Q: A proline sits within a helix on this target, a DUF5615 family PIN-like protein from a Flavobacteriales bacterium. How does a nanobody meet the surface around it?

The target is: MKFLVDVCLSREVAGAVAAAQGNCLHWLAIGPDNARDSEIMAWCTTNDHVLITADQDFGSILKYTGAKGPSVILLRTPDHAPATVVPLVLDVIERFAKELKDGCLIAVDERAARLRRLPIE

The starting nanobody is: EVQLVESGGGLVQPGGSLRLSCAASGRTSGLTNMAWFRQAPGQEREFVAGIVLKYGITLYADSVRGRFTNSRDNSKNTLYLQMNSLRAEDTAVYYCAAISPGSREDDELLLFLYYWGQGTLVTVSS

A model of the two together, with the target as the first chain:
């Protein structure tokens, strides 16, 4: 399974996910830091990547469009430092591997991760 | 049902080094992370260094990056913290934490459960 880390998260997060999962890119290796959210999502869909982001707009886009992909891990933690984010992301990937492959949105805060299967109704 | 015993604290001069140990025992097979936290008097407990056990991925607070090194001995379930170039600001009680995943119920995963040691005091003073 392949992962893409959005610009709102550091390259260290992408490096850690790559070390654990074998395939993770940071968006800045692909496109500019001012890319539109729709462009990032289209790239993830075309290239079969799960998006990892702290940008809440991606959840709204999935809901508004009724899209079946890409799968998104959406961080709602108080900070986005690698020390906070990496353990959470790796646990979510391991625990929701099948659902991420099938198409889902996973919202993660400091207490819980909640799954919504795509398309969001 | 995880017990953690820290050791290795003490008094050191600024610029000195100290190595902390945390031995984990009990039901350790479910642990996913181990970490060091510290608490100075009148302050909140703060993260220092952590390790994702399955992958050996180490993470550091910015205040200690480059000075502290987290490592483990897989055969003994022991976490180490090598602290170099110590400063007065590093004075604190250092706590070991062991972290297991929470339960998953349907579409919700409760995140981490923490187990804590008793703490070991590090004093950096001339």
């Amino acid at each position: 399974m392949k992962f893409l880390v959005d610009v709102c998260l550091s390259r260290e997060v992408a490096g850690a996910v790559a070390a654990a999962q074998g395939n993770c890119l940071h968006w800045l290796a692909i496109g500019p830091d001012n890319a539109r959210d729709s462009e990032i999502m289209a790239w993830c869909t075309t290239n079969d990547h799960v998006l990892i982001t702290a940008d809440q707009d991606f959840g709204s886009i999935l809901k508004y469009t009724g899209a079946k992909g890409p799968s998104v891990i959406l961080l709602r933690t108080p900070d986005h430092a690698p020390a906070t984010v990496v353990p959470l992301v790796l646990d979510v990937i391991e625990r929701f591997a099948k659902e991420l492959k099938d198409g889902c949105l996973i919202a993660v805060d400091e207490r819980a991760a909640r799954l919504r299967r795509l398309p969001i109704e | 049902e995880v017990q953690l015993v820290e050791s290795g604290g003490g008094l050191v001069q600024p610029g000195g080094s100290l190595r902390l140990s945390c031995a984990a025992s009990g039901r350790t097979s479910g642990l996913t992370n181990m970490a060091w936290f510290r608490q100075a008097p009148g302050q909140e407990r703060e993260f220092v260094a952590g390790i994702v056990l399955k992958y050996g991925i180490t993470l550091y607070a910015d205040s200690v990056r480059g000075r502290f090194t987290n490592s483990r001995d897989n055969s003994k379930n022991t976490l180490y913290l090598q602290m170099n170039s110590l400063r007065a600001e590093d004075t604190a009680v250092y706590y070991c934490a062991a972290i297991s995943p929470g339960s998953r119920e349907d579409d919700e995963l409760l995140l981490f459960l923490y187990y804590w040691g008793q703490g070991t005091l590090v004093t950096v003073s001339s």

A: Its CDR2 lies against the helices around that proline, target P87, while CDR3 reaches a strand running from target A112 to L115. Every structure and outcome here reflects a model's prediction, with nothing measured in a lab. Numbering is sequential along each chain, and each variant is built on and compared with the best design so far, the template.

Q: What about I57G, L59Q and L110I? I57 rests on target A16, L59 covers target P82, A83, V86 and P87, and L110 grazes target R111 and A112.

A: Computed binding goes down sharply. The model finds no reliable pose, so there are no new contacts to read. Stripping two hydrophobic side chains from a nonpolar patch is a plausible cause.

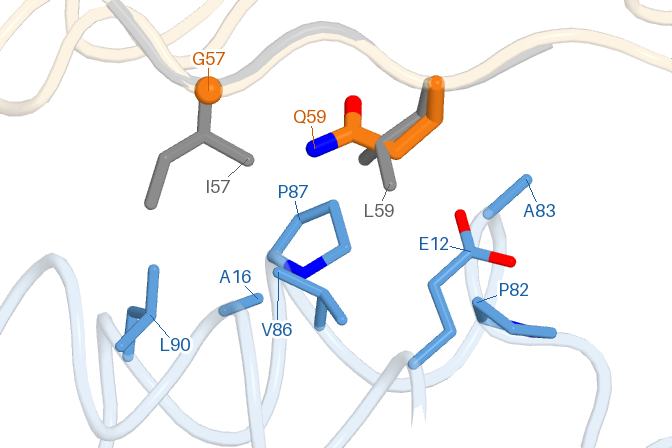
L59Q and I57G are laid onto the earlier pose near target A16, V86 and P87, with old side chains gray, new ones orange and target residues blue. Here and below, any dashes link polar atoms that lie close in one sampled model; the text goes by what most predictions agree on, which may be fewer bonds.

Q: And L59E with F112N? L59 covers that same patch, and F112 lies against target P87, L88 and D91.

A: This variant is far less likely to bind, by the model, and again has no dependable placement. Both edits probably leave polar groups facing largely nonpolar surface.

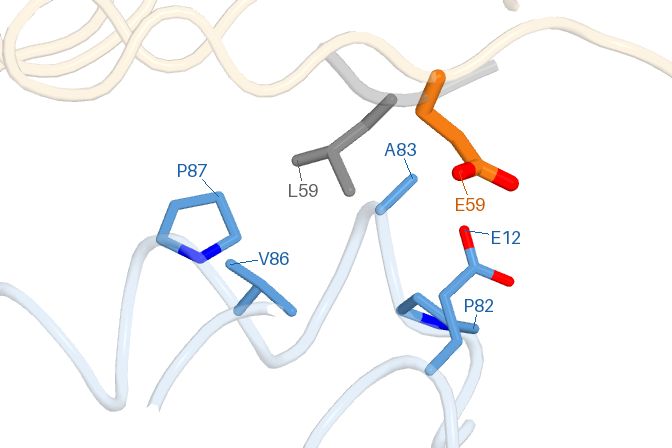
L59E is shown with target P82, A83, V86 and P87.

Q: What does N33I do alone? N33, in CDR1, just brushes target P87.

A: It is expected to hurt. I33 does settle against the proline, so the contacts don't explain the loss.

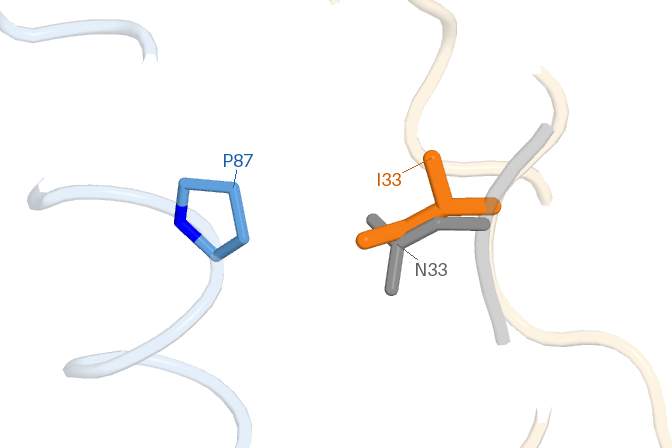
N33I is shown beside target P87.

Q: How about N33T, P101A and D107E? N33 brushes target P87, and P101 skims target D91 and R95. D107 pairs backbones with target L115 and forms a salt bridge with target R117.

A: Predicted affinity increases, and this becomes the template. T33 rests on target P87, and A101 makes a backbone hydrogen bond to target R95. E107 keeps only faint contacts, while binder E108 takes over the pairing with target L115 and gives up its salt bridge to target R114. Removing a rigid proline may let CDR3 resettle, but no edit can be credited alone.

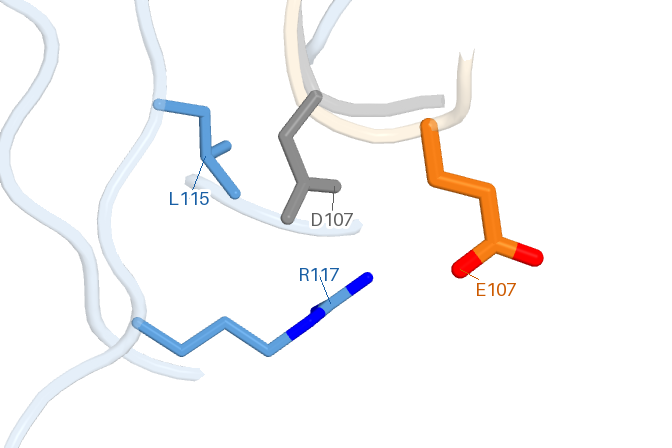
D107E is shown with target L115 and R117.

Q: What of L31I and I99L? L31 has no lasting target contact, and I99 grazes target P87.

A: Computed binding goes up, so both join the template. I31 still has no steady partner, L99 lightly meets target P87, L88 and D91, and binder Y114 stops resting on target E110. Leucine's shape may fit better, though the contacts offer little explanation.

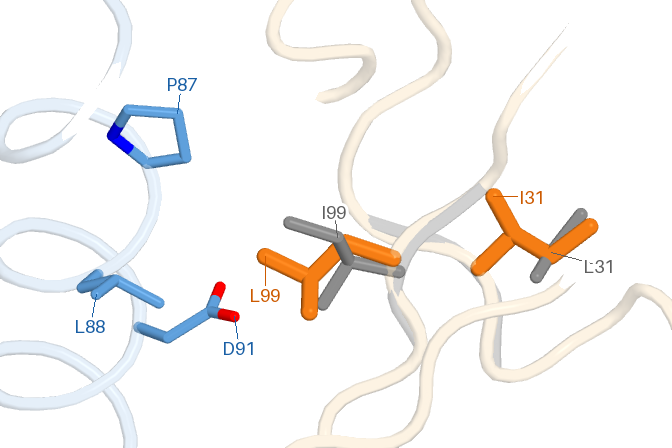
I99L and L31I are shown with target P87, L88 and D91.

Q: And K54N, L99Q and S103W? K54 forms a salt bridge with target E94, L99 has those light helix contacts, and S103 skims target R95.

A: The set is predicted to be damaging. N54 hydrogen-bonds to target E94, Q99 does so to target D91, and W103 leans on target F96. These gains may not repay the lost charge pair and the lost leucine.

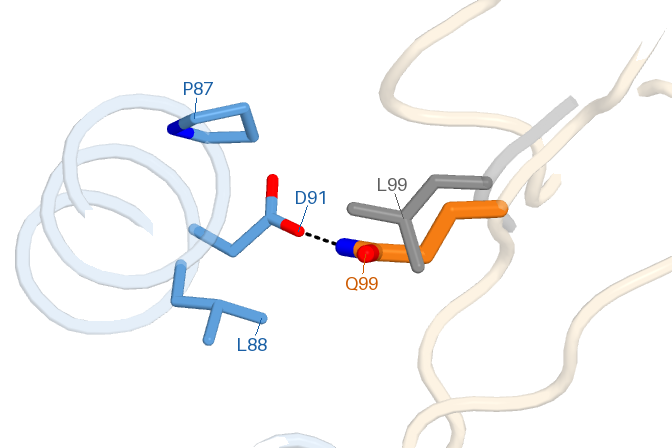
L99Q is shown with target P87, L88 and D91.

Q: What about T33I, A101D and E107W? In the template, T33 sits on target P87, A101 sits on target D91, and E107 pairs with the charge of target R117.

A: Predicted affinity decreases greatly. I33 keeps the proline contact, and W107 lies on target L115 and R117 without the salt bridge. D101 bridges to target R95 but also sits near target D91, so repulsion between the acids may contribute.

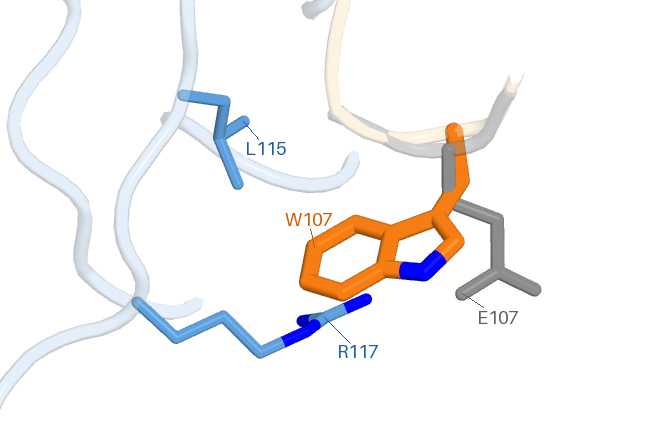
E107W is shown with target L115 and R117.

Q: How do E108V and L110D fare? E108 pairs backbones with target L115 and bridges to target R117. L110 now lies on target R95 and F96 and pairs backbones with target A113, as binder L109 originally did.

A: They are expected to hurt. V108 rests on target R114, D110 only grazes target R111 and A112, and binder E107 picks up the pairing with target L115. The loop seems to slip by one residue, perhaps because aspartate suits the leucine's site poorly.

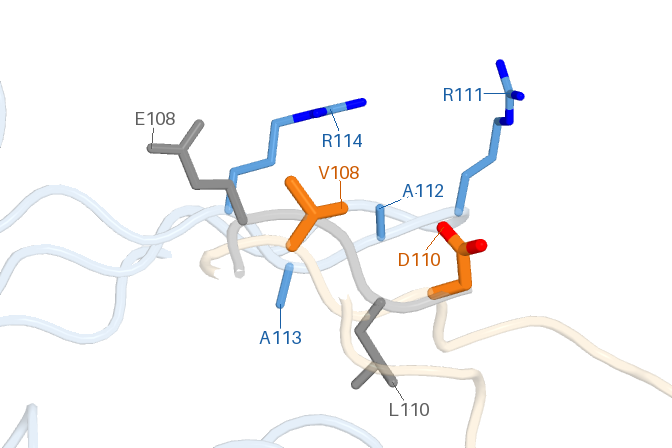
L110D and E108V are shown near target R111 to R114, with the old binder laid onto the new pose.

Q: And F112D alone? F112 now sits among target L88, V108, R111, A112 and A113, pairing backbones with that arginine.

A: Computed binding goes down steeply. D112 holds no steady contact, the pose shifts, and CDR1 loses its contacts with target P87 and D91. The ring probably anchors the loop in a mostly hydrophobic pocket that a small, charged side chain cannot fill.

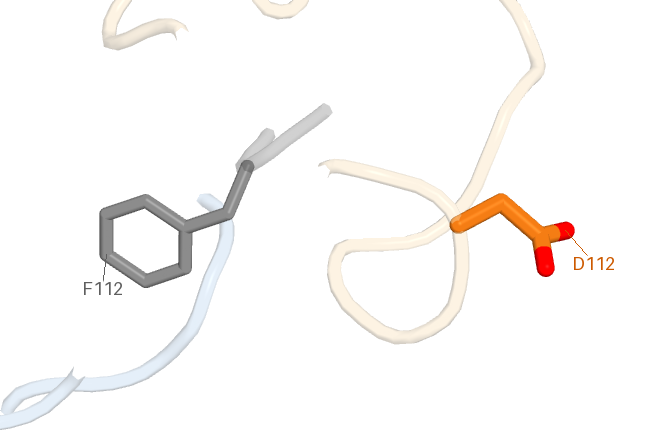
F112D is shown with the old binder laid onto the new pose and no target residue near enough to draw.

Q: What about T32P with F112P? T32 hydrogen-bonds to target D91, and F112 occupies that pocket.

A: By the model, the variant is much less likely to bind. Neither proline keeps a stable contact, and the nanobody moves. Proline lacks threonine's hydroxyl, phenylalanine's reach and a backbone hydrogen bond donor, any of which could matter.

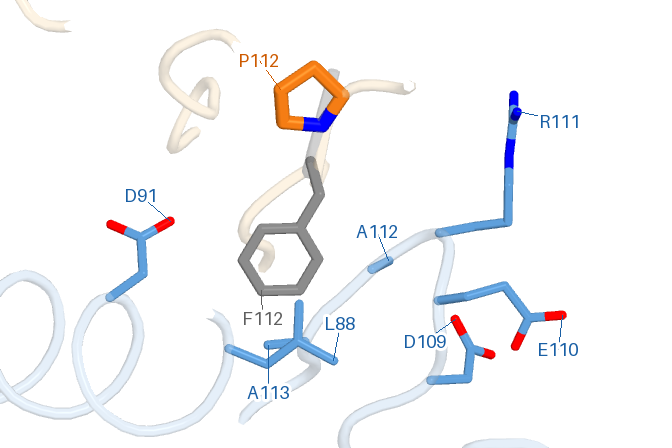
F112P is shown with target L88, D91 and D109 to A113.

Q: What does L109E do? L109 lies against target R114.

A: It is predicted to be advantageous and enters the template. E109 keeps that contact and adds a salt bridge to the same arginine, which likely explains the gain. Elsewhere, binder L99 settles on target P87, and binder Y114 returns to resting on target E110.

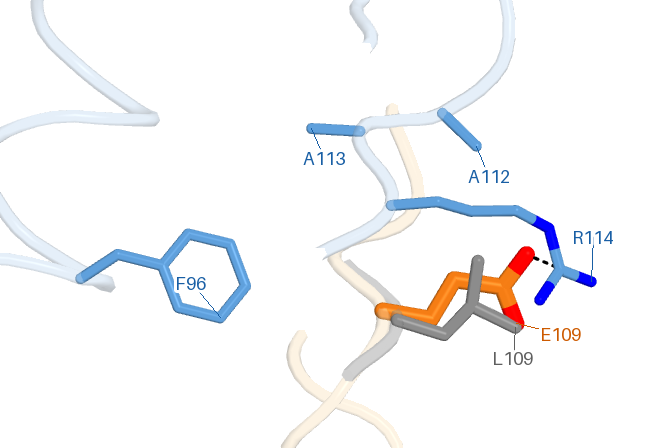
L109E is shown with target F96, A112, A113 and R114.

Q: And L99R, S103P and Y114K? L99 rests on target P87, S103 hydrogen-bonds to target R95, and Y114 lies on target E110 and bonds to its backbone.

A: There is a large decrease in predicted affinity. R99 reaches target L88 and the backbone of target E110, and K114 bridges to that glutamate. P103 merely skims target R95, and binder Y55, A101 and E107 each lose a contact. A charge beside nonpolar surface or a stiffened loop could outweigh the new bonds.

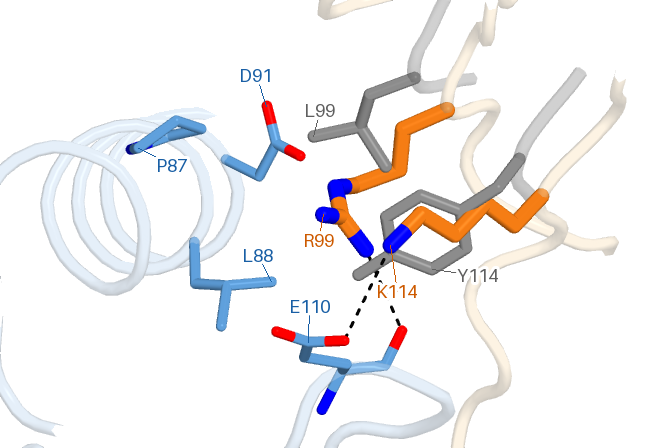
L99R and Y114K are shown with target P87, L88, D91 and E110.

Q: How about A101Y and E107I? A101 sits on target D91, and E107 has a backbone hydrogen bond to target R95.

A: Computed binding stays about level, and the template stands. Y101 covers target D91 and R95, while I107 brushes target F96. Binder K54 and Y55 each lose a contact with target E94, possibly offsetting the added packing.

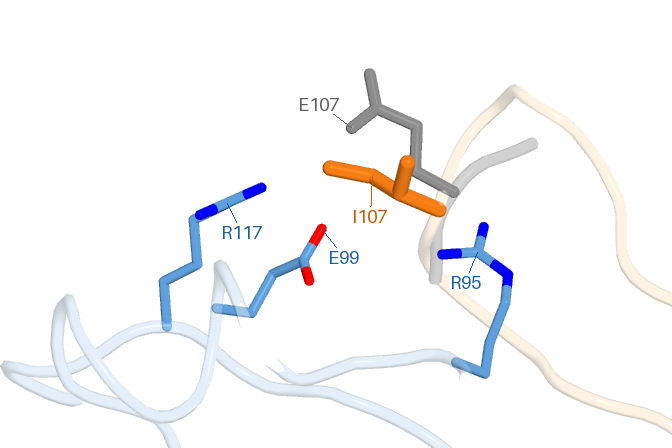
E107I is shown with target R95, E99 and R117.

Q: What of G30S? G30, in CDR1, has no steady target contact.

A: Predicted affinity is essentially unchanged, so glycine stays. S30 finds no partner either, suggesting that this position lies outside the interface.

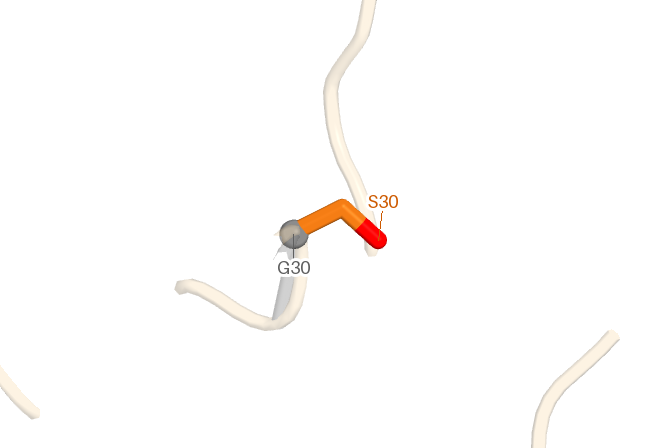
G30S is shown with no target residue near enough to draw.

Q: And S103L? S103 hydrogen-bonds to target R95.

A: It is predicted to be tolerated, but is not carried forward. L103 leans on target F96, while binder positions 103 and 107 both lose their bonds to target R95. The trade appears roughly even.

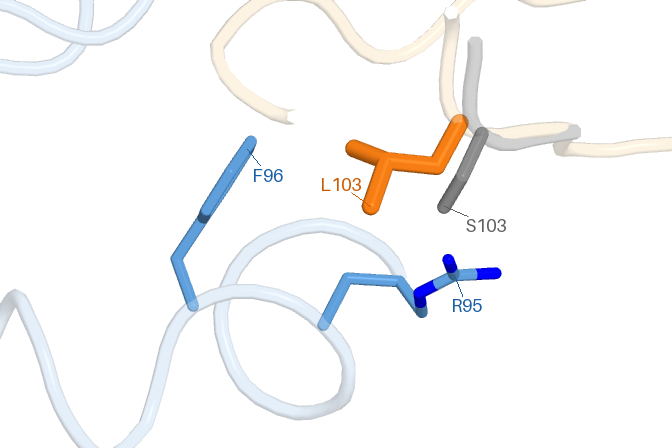
S103L is shown with target R95 and F96.

Q: What about L111N? L111 now only grazes target R111 and A112.

A: It is expected neither to help nor to hurt, and leucine stays. N111 makes the same faint contacts, so this side chain probably contributes little.

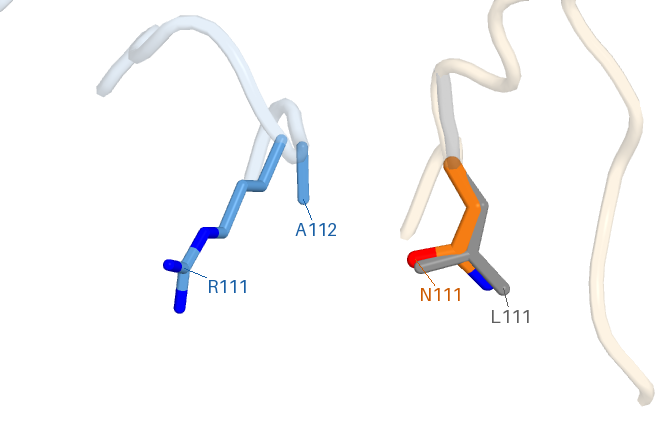
L111N is shown with target R111 and A112.

Q: Which design comes out best overall?

A: The template carrying L31I, N33T, I99L, P101A, D107E and L109E. By the model, it is far more likely to bind than the start, and its interface is predicted with confidence.

Its sequence is: EVQLVESGGGLVQPGGSLRLSCAASGRTSGITTMAWFRQAPGQEREFVAGIVLKYGITLYADSVRGRFTNSRDNSKNTLYLQMNSLRAEDTAVYYCAALSAGSREDEEELLFLYYWGQGTLVTVSS

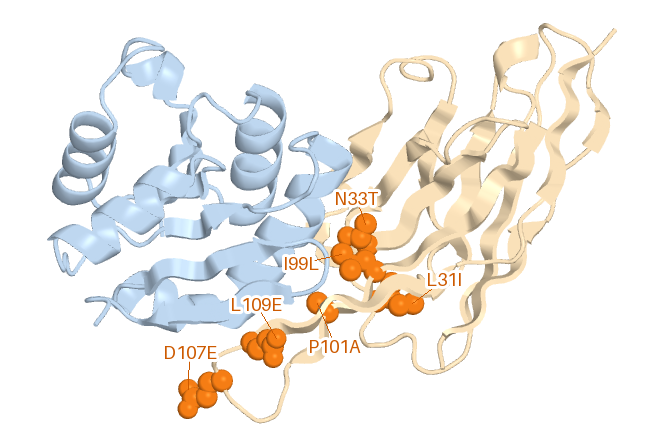
The final complex shows the target in pale blue and the binder in pale orange, with side chains that differ from the start as orange spheres.

Q: What does this target want from a binder?

A: The predictions favor hydrophobic anchors bordered by matched polar contacts. In CDR3, that means an aromatic F112 between target L88 and V108, and a nonpolar L110 against target V92 and F96. Binder positions 108, 110 and 112 pair backbones with the target, and an acid at 109 meets target R114. Single edits support F112 and E109 most directly.

On the helices, the favored design places nonpolar I57 and L59 over target A16 and the patch from P82 to P87, with L99 on P87, T32 bonded to target D91 and K54 paired with target E94. Evidence for these comes only from combined edits. Binder positions 30, 103 and 111 each tolerate the single edit tried there.

The predictions disfavor aspartate at binder position 112 and isoleucine at 33. Less certainly, they argue against proline at 32 or 112, an acid beside target D91, and polar or charged replacements for the leucines at 59, 99 and 110.